# Reading a nanobody interface, change by change

The target is a cyanovirin-N domain-containing protein from sordariomyceta, possibly a single domain of it: MHFNFPVVLTTLALATAATADRLIVNHYGFLSGNTYTGTFVTKYDSYIIGNVDGCHTNPGVPALNRLCMDFGKRRGHFTFNGQGKRCLKETSNDFAHCSDDFAWATCSKLYYDEVKCTW

The starting binder is a nanobody, numbered sequentially along its chain: QVQLVESGGGLVQAGGSLRLSCAASGSTFPFLAMGWYRQAPGKQREVVATSFIGGVTNYADSVKGRFTISRDNDKNTVDLQMNNLKPEDTADYYCRAKDFDDFSDGLSYWGQGTQVTVSS

Predicted starting complex, target first:
Amino acid sequence: MHFNFPVVLTTLALATAATADRLIVNHYGFLSGNTYTGTFVTKYDSYIIGNVDGCHTNPGVPALNRLCMDFGKRRGHFTFNGQGKRCLKETSNDFAHCSDDFAWATCSKLYYDEVKCTW
Amino acid sequence: QVQLVESGGGLVQAGGSLRLSCAASGSTFPFLAMGWYRQAPGKQREVVATSFIGGVTNYADSVKGRFTISRDNDKNTVDLQMNNLKPEDTADYYCRAKDFDDFSDGLSYWGQGTQVTVSS
Repeated sequence: MHFNFPVVLTTLALATAATADRLIVNHYGFLSGNTYTGTFVTKYDSYIIGNVDGCHTNPGVPALNRLCMDFGKRRGHFTFNGQGKRCLKETSNDFAHCSDDFAWATCSKLYYDEVKCTW
Repeated sequence: QVQLVESGGGLVQAGGSLRLSCAASGSTFPFLAMGWYRQAPGKQREVVATSFIGGVTNYADSVKGRFTISRDNDKNTVDLQMNNLKPEDTADYYCRAKDFDDFSDGLSYWGQGTQVTVSS
């Protein structure tokens, strides 16, 4: 049964953000501090950055000049060469089971999706 | 092929100091964690100190205040400065490097170990 819904060919509504970039973050919460490791996801590929806490210049993504994350405010921004500032906002914070090596920590997977900059 | 090479072990009198060093080769990317484990005869291997990417460190309670871990991400090295050594610190010390994981068991690499003996 299913007549095609009219969004079938603009089907981007179900797979939105196909052109938007995102940062997927593993958060390790220790008594002594926090560790944030990230993977930057573009339309074409995913790039492991490693440490994404704070600001990083040339963090290992082609043409990505700068990535700045403020996990306390659940937001960030980035700039590709020759482009203006683009912004990230936390859209999901999923508790995860830590691997056995970090069983004494708290672990979360954070999703940061591109949004219009308001900051 | 990641390889870890430890150095700096040896015999030292109680109250003395040693500095262990571990160099990783075969990786072009900093590890999620690098650290030191130890195993004394007849005992299970235990974590001594861990340095995580981004600067967080953890220590076993038995070594806090006496041992200091430091990491150089550019060289993929991790050192353990051990001060005020005690006979109970006698063990084989192993360097470990852990690659990034997705909260699953990621790849870990181990050195062959370096012996530390603390005599009274």

The target site combines strands, bearing Asn26, Tyr28, Phe30, Thr35, Ile48 to Asn51 and Cys107 to Lys109, with loops bearing Ser32, Ala96 to Phe102 and Trp104. All structures and binding effects here are computed, not measured. Each variant is made from, and compared with, the best design so far, called the incumbent. Changes always refer to binder residues.

## Variant 1

Q: What do p.Ile53Phe and p.Phe103Pro do to complex formation?

A: It is predicted to be strongly disfavoured. In the starting binder, Ile53 rests on target Asn51, and Phe103 lies against target Asn26, Tyr28, Ala96 and Cys107 to Lys109. Losing that ring may matter, but the variant cannot be reliably placed on the target, so its contacts are unknown.

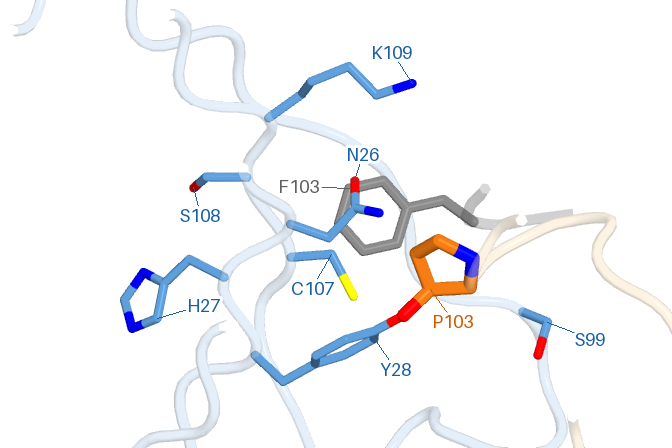
The p.Phe103Pro change near target Asn26, Tyr28 and Lys109, with the old side chain gray, the new one orange and target residues blue. Throughout, dashed lines are the polar contacts of just the one model drawn; the discussion ignores those that don't recur across predictions.

## Variant 2

Q: Are p.Phe52Met and p.Ser104Val expected to increase affinity?

A: Yes, an increase is expected, and this becomes the incumbent. In CDR2, Met52 keeps the old ring's contacts with target Phe30 and Phe102 and adds Tyr28 and Thr35. A flexible, nonpolar chain may fit better among these aromatics. Binder Val104, like the serine, only grazes target Ser99, though neither change is tested alone.

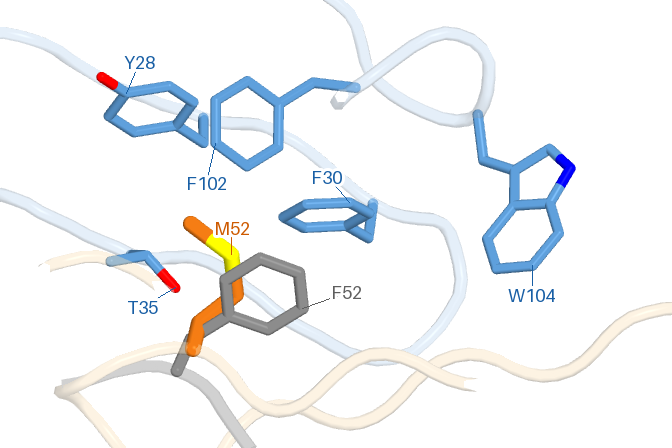
The p.Phe52Met change among target Tyr28, Phe30, Thr35 and Phe102.

## Variant 3

Q: Is the binder worse than the incumbent after p.Met52Tyr and p.Asp101Gly?

A: Yes, it is predicted to bind worse. Binder Tyr52 keeps target Phe30 and Phe102 but gives up Tyr28 and Thr35. Binder Gly101 retains a backbone hydrogen bond to target Asn26 but has no side chain to bond with Tyr28. Either loss could contribute.

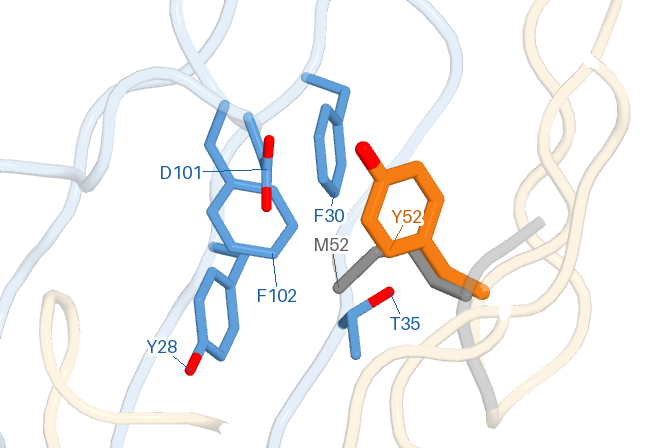
The p.Met52Tyr change beside target Tyr28, Phe30, Thr35 and Phe102.

## Variant 4

Q: How would you describe the impact of p.Ile53Asn and p.Val56Thr on binding?

A: Strongly negative, the model predicts. Binder Ile53 normally meets target Asn51, while binder Val56 covers target Phe30, Gly33 and Asn34. Making both CDR2 positions polar may weaken this packing, but no dependable binding arrangement emerges to confirm it.

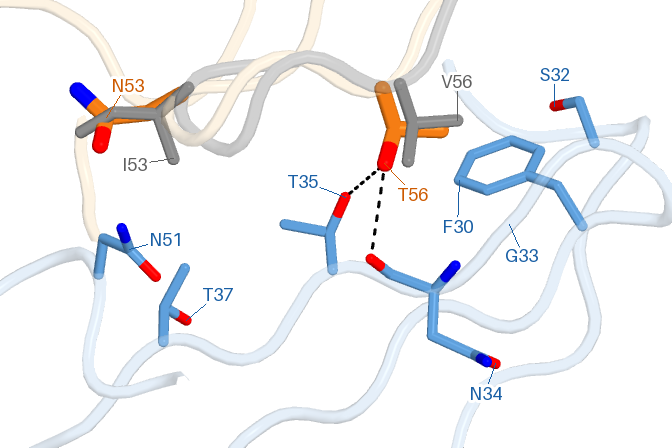
The p.Val56Thr and p.Ile53Asn changes near target Phe30, Asn34 and Asn51.

## Variant 5

Q: How does p.Phe103Ala affect complex formation?

A: It is predicted to be disfavoured. Alanine makes no lasting contact where the CDR3 ring spanned target Asn26, Tyr28, Ala96 and Cys107 to Lys109. Binder Lys98 also loses its salt bridge to target Asp101. This lone change shows that Phe103 contributes, probably by covering surface and steadying its loop.

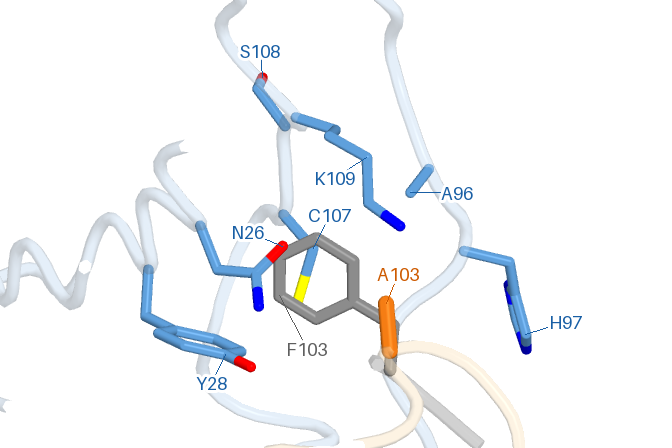
The p.Phe103Ala change facing target Asn26, Tyr28, Ala96 and Lys109.

## Variant 6

Q: Should p.Lys98Arg and p.Phe103Tyr raise affinity?

A: No; a large decrease is expected. Binder Arg98 keeps the salt bridge to target Asp101 and bonds to Ser99, but leaves Phe102. Binder Tyr103 loses the phenylalanine's contacts, the binder shifts, and its Asp102 parts from target Lys109. The added hydroxyl may fit poorly, or the bulkier arginine may displace the loop.

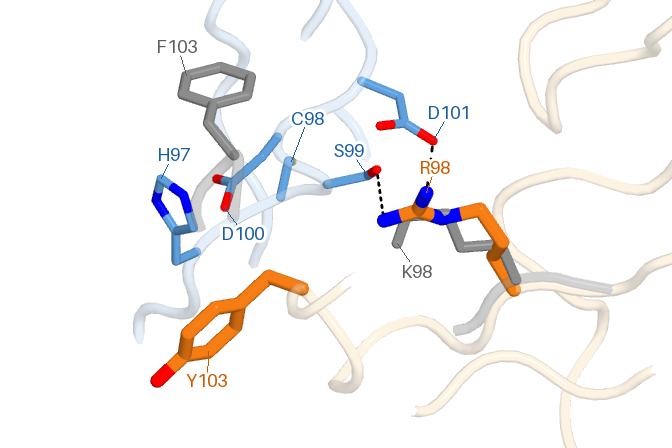
The p.Phe103Tyr and p.Lys98Arg changes near target Ser99 and Asp101, with the old binder laid onto the new pose.

## Variant 7

Q: Do p.Ala33Met and p.Asn58Leu make a worse binder than the incumbent?

A: No, it is predicted to bind better, and both changes carry forward. Binder Leu58 gives up asparagine's hydrogen bond to target Ser32 but stays against Phe30 and Trp104, whose rings plausibly prefer a hydrocarbon neighbour. In CDR1, Met33 only brushes target Phe102, which alanine packed against.

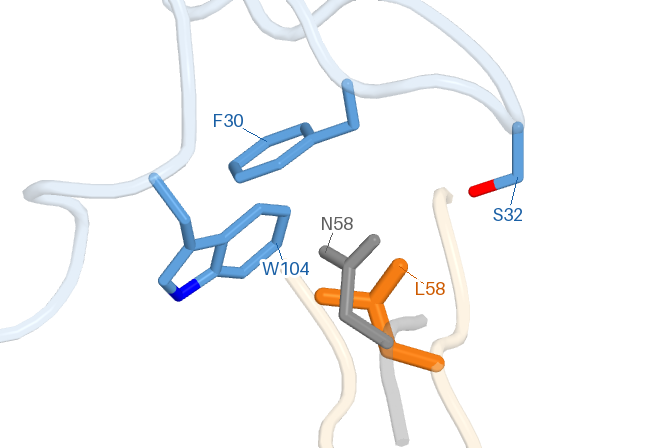
The p.Asn58Leu change beside target Phe30, Ser32 and Trp104.

## Variant 8

Q: What impact do p.Phe29Met and p.Asp102Leu have on binding?

A: Very negative, most likely, according to the model. Binder Phe29 covers target Ile48 to Gly50, whereas methionine merely skims Ile49. Binder Leu102 reaches target Thr39 but cannot replace aspartate's hydrogen bond to Asn26 or salt bridge to Lys109. Nonpolar and charged contacts are lost together.

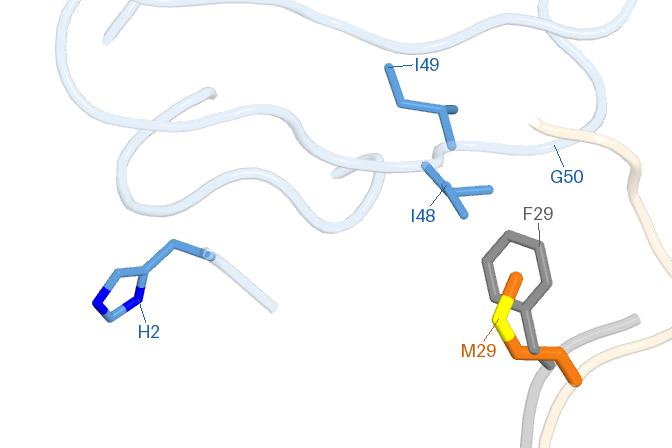
The p.Phe29Met change near target Ile48, Ile49 and Gly50.

## Variant 9

Q: What follows for complex formation from p.Met52Phe and p.Leu58Asn?

A: It is predicted to be heavily disfavoured. Both positions revert to their starting residues. Binder Phe52 loses target Thr35, and binder Asn58 regains target Ser32 but leaves Phe30 and Trp104. The hydrogen bond apparently does not repay the lost packing.

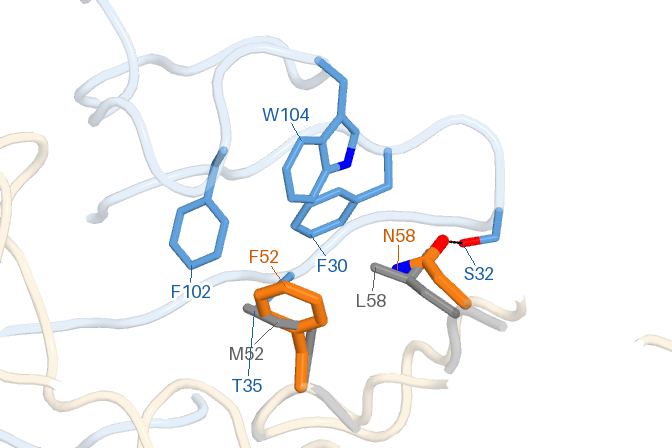
The p.Met52Phe and p.Leu58Asn changes near target Phe30, Ser32, Thr35 and Trp104.

## Variant 10

Q: Is affinity expected to rise with p.Leu58Asn and p.Phe103Pro?

A: No; a decrease is expected. Binder Asn58 bonds to target Ser32 and keeps Phe30, but loses Trp104. Binder Pro103 holds target Asn26 and Tyr28 without reaching Ala96 or Cys107 to Lys109. Proline seems too compact to stand in for phenylalanine, though the two costs cannot be separated.

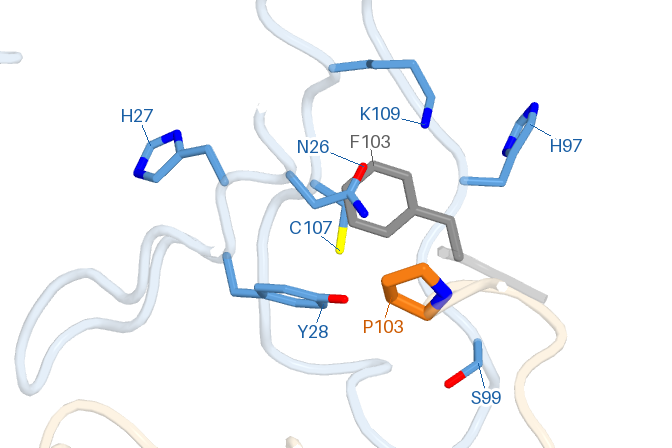
The p.Phe103Pro change beside target Asn26, Tyr28, Cys107 and Lys109.

## Variant 11

Q: Does the binder fall behind the incumbent with p.Asp101Val and p.Val104Trp?

A: Yes, it is predicted to bind far worse. Binder Val101 cannot make aspartate's hydrogen bonds to target Tyr28 and Ser99. Binder Trp104, where valine hardly met the target, now lies on target Asn26, Tyr28, Ala96, Cys107 and Ser108. That is the surface binder Phe103 uses, so the two rings may compete.

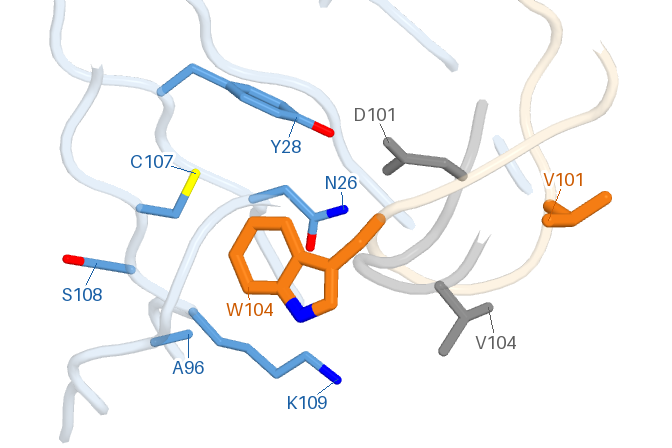
The p.Val104Trp and p.Asp101Val changes near target Asn26, Tyr28 and Cys107, with the old binder laid onto the new pose.

## Variant 12

Q: How would you rate the effect of p.Met33Ala on binding?

A: Positive, the model predicts, giving a new incumbent. Either side chain only grazes target Phe102, and binder Leu32 loses its contact with that ring, so the contacts do not explain the gain. The design now differs from variant 2 only by p.Asn58Leu, which credits leucine with the advantage over that variant.

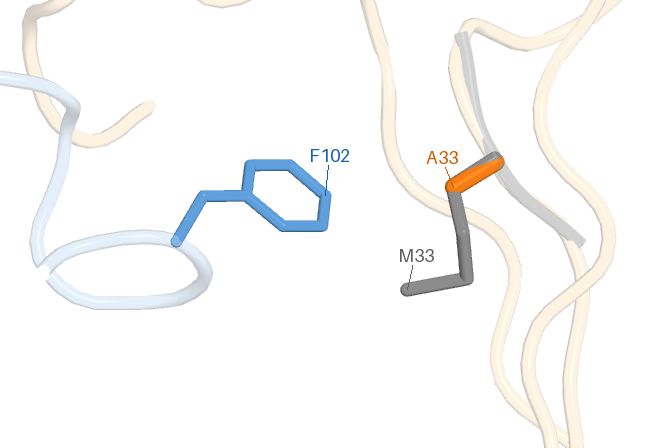
The p.Met33Ala change next to target Phe102.

## Variant 13

Q: How does complex formation respond to p.Leu58Arg and p.Asp105Asn?

A: It is predicted to be strongly disfavoured. The binder sits differently, with its Arg58 on target Trp104 but off Phe30. Binder Asp105 lies near the like charges of target Asp100 and Asp101, yet bonds to the backbone of Asp100. Asparagine removes the repulsion but loses that bond too.

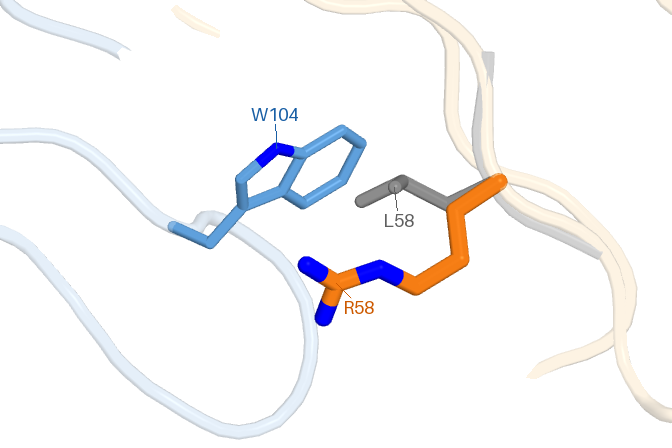
The p.Leu58Arg change beside target Trp104, with the old binder laid onto the new pose.

## Variant 14

Q: Would p.Met52Trp and p.Leu58Val be expected to strengthen binding?

A: No; a large drop is expected. Binder Trp52 keeps methionine's partners and adds target Tyr28, while the shorter Val58 holds target Phe30 but misses Trp104. Binder Lys98 loses its salt bridge to target Asp101. Tryptophan's bulk may disturb its surroundings despite the wider contact.

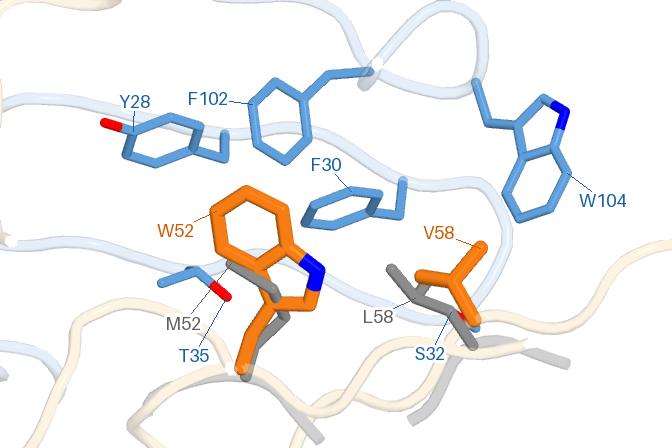
The p.Met52Trp and p.Leu58Val changes among target Tyr28, Phe30, Phe102 and Trp104.

## Variant 15

Q: Is a binder with p.Leu58His and p.Asp101Pro weaker than the incumbent?

A: Yes, much weaker in the prediction. Binder His58 touches target Trp104 but not Phe30. Binder Pro101 swaps hydrogen bonds with target Tyr28 and Ser99 for a backbone bond to Asn26. Poorer packing and a stiffened CDR3 are both plausible causes.

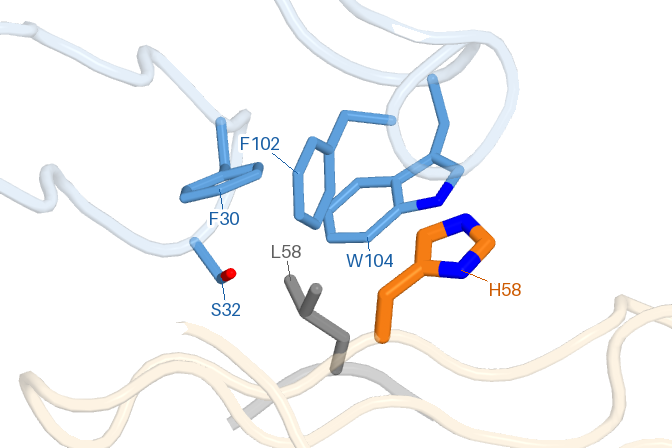
The p.Leu58His change near target Phe30 and Trp104.

## Variant 16

Q: What is the impact of p.Gly54Gln and p.Phe103Ala on binding?

A: Severely negative, by prediction. The model finds no convincing placement for this variant. Removing binder Phe103 is already costly in variant 5. Binder Gly54 sits at the edge of target Asn51, where glutamine might crowd the interface or strain CDR2, but its share is unknown.

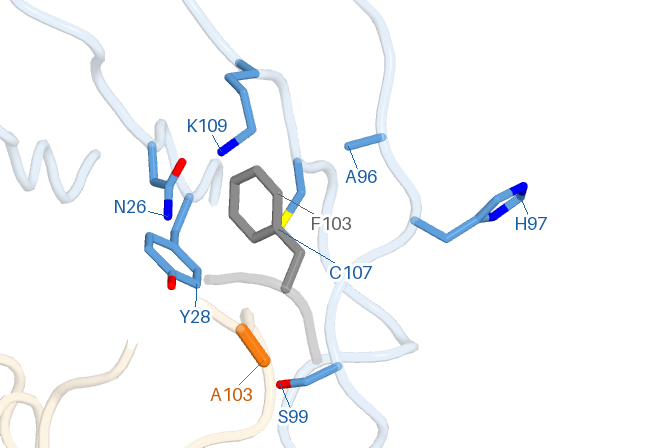
The p.Phe103Ala change near target Asn26, Tyr28 and Lys109, with the variant laid onto the earlier design's pose.

## Variant 17

Q: What do p.Asp102Trp and p.Val104Asn mean for complex formation?

A: It is predicted to be greatly disfavoured. Neither new residue holds the target, and the binder shifts. Its Asp102 bonds to target Asn26 and Lys109 vanish, as do its Asp101 bonds to target Tyr28 and Ser99. Valine had only a glancing contact with target Ser99, so the lost aspartate seems the likelier cause.

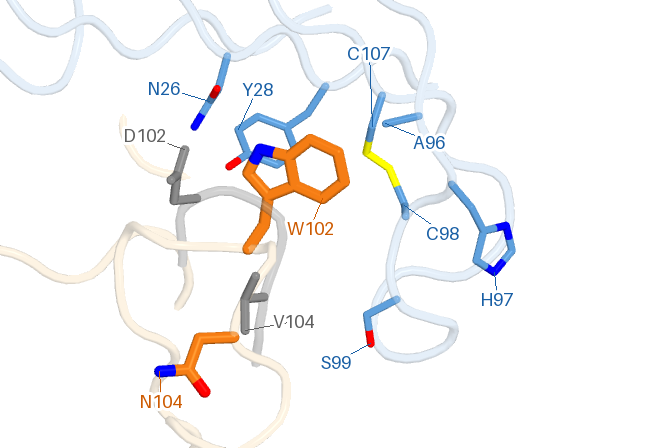
The p.Asp102Trp and p.Val104Asn changes near target Asn26, Tyr28 and Ser99.

## The resulting design

Variant 12 is the best overall, carrying p.Phe52Met, p.Asn58Leu and p.Ser104Val. It is predicted to bind far better than the start, with a confidently modelled interface.

Its sequence is: QVQLVESGGGLVQAGGSLRLSCAASGSTFPFLAMGWYRQAPGKQREVVATSMIGGVTLYADSVKGRFTISRDNDKNTVDLQMNNLKPEDTADYYCRAKDFDDFVDGLSYWGQGTQVTVSS

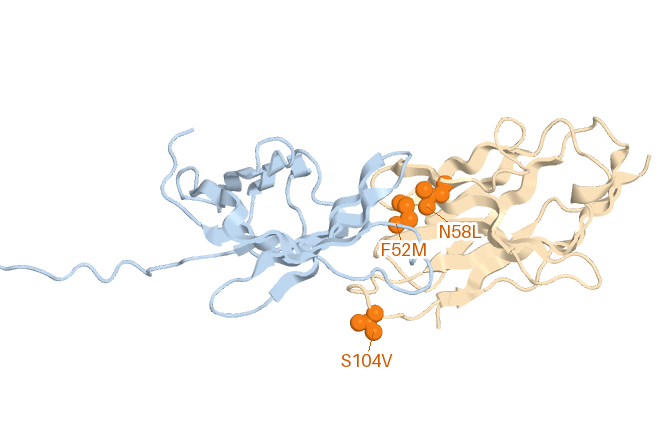
The whole final complex, with the target pale blue, the binder pale orange and side chains that differ from the start as orange spheres.

## What this target wants

The predictions favour nonpolar, non-aromatic side chains against the target's aromatic patch: binder Met52 on target Phe30, Thr35 and Phe102, and binder Leu58 spanning target Phe30 and Trp104. Binder Phe29, Ile53, Val56 and Phe100 extend the packing along the strands, and position 33 does better with alanine than methionine.

In CDR3, they favour Phe103 across target Asn26, Tyr28, Ala96 and Cys107 to Lys109, supported by polar neighbours. Binder Asp101 bonds to target Tyr28 and Ser99, binder Asp102 to target Asn26 and Lys109, and binder Arg96 and Lys98 pair with target Asp101.

They argue against rings at binder position 52, shorter or polar residues at 58, replacing Phe103, and removing the acids at 101 and 102. Most of these warnings rest on paired changes, so the firmest predicted preferences are for Ala33, Leu58 and Phe103.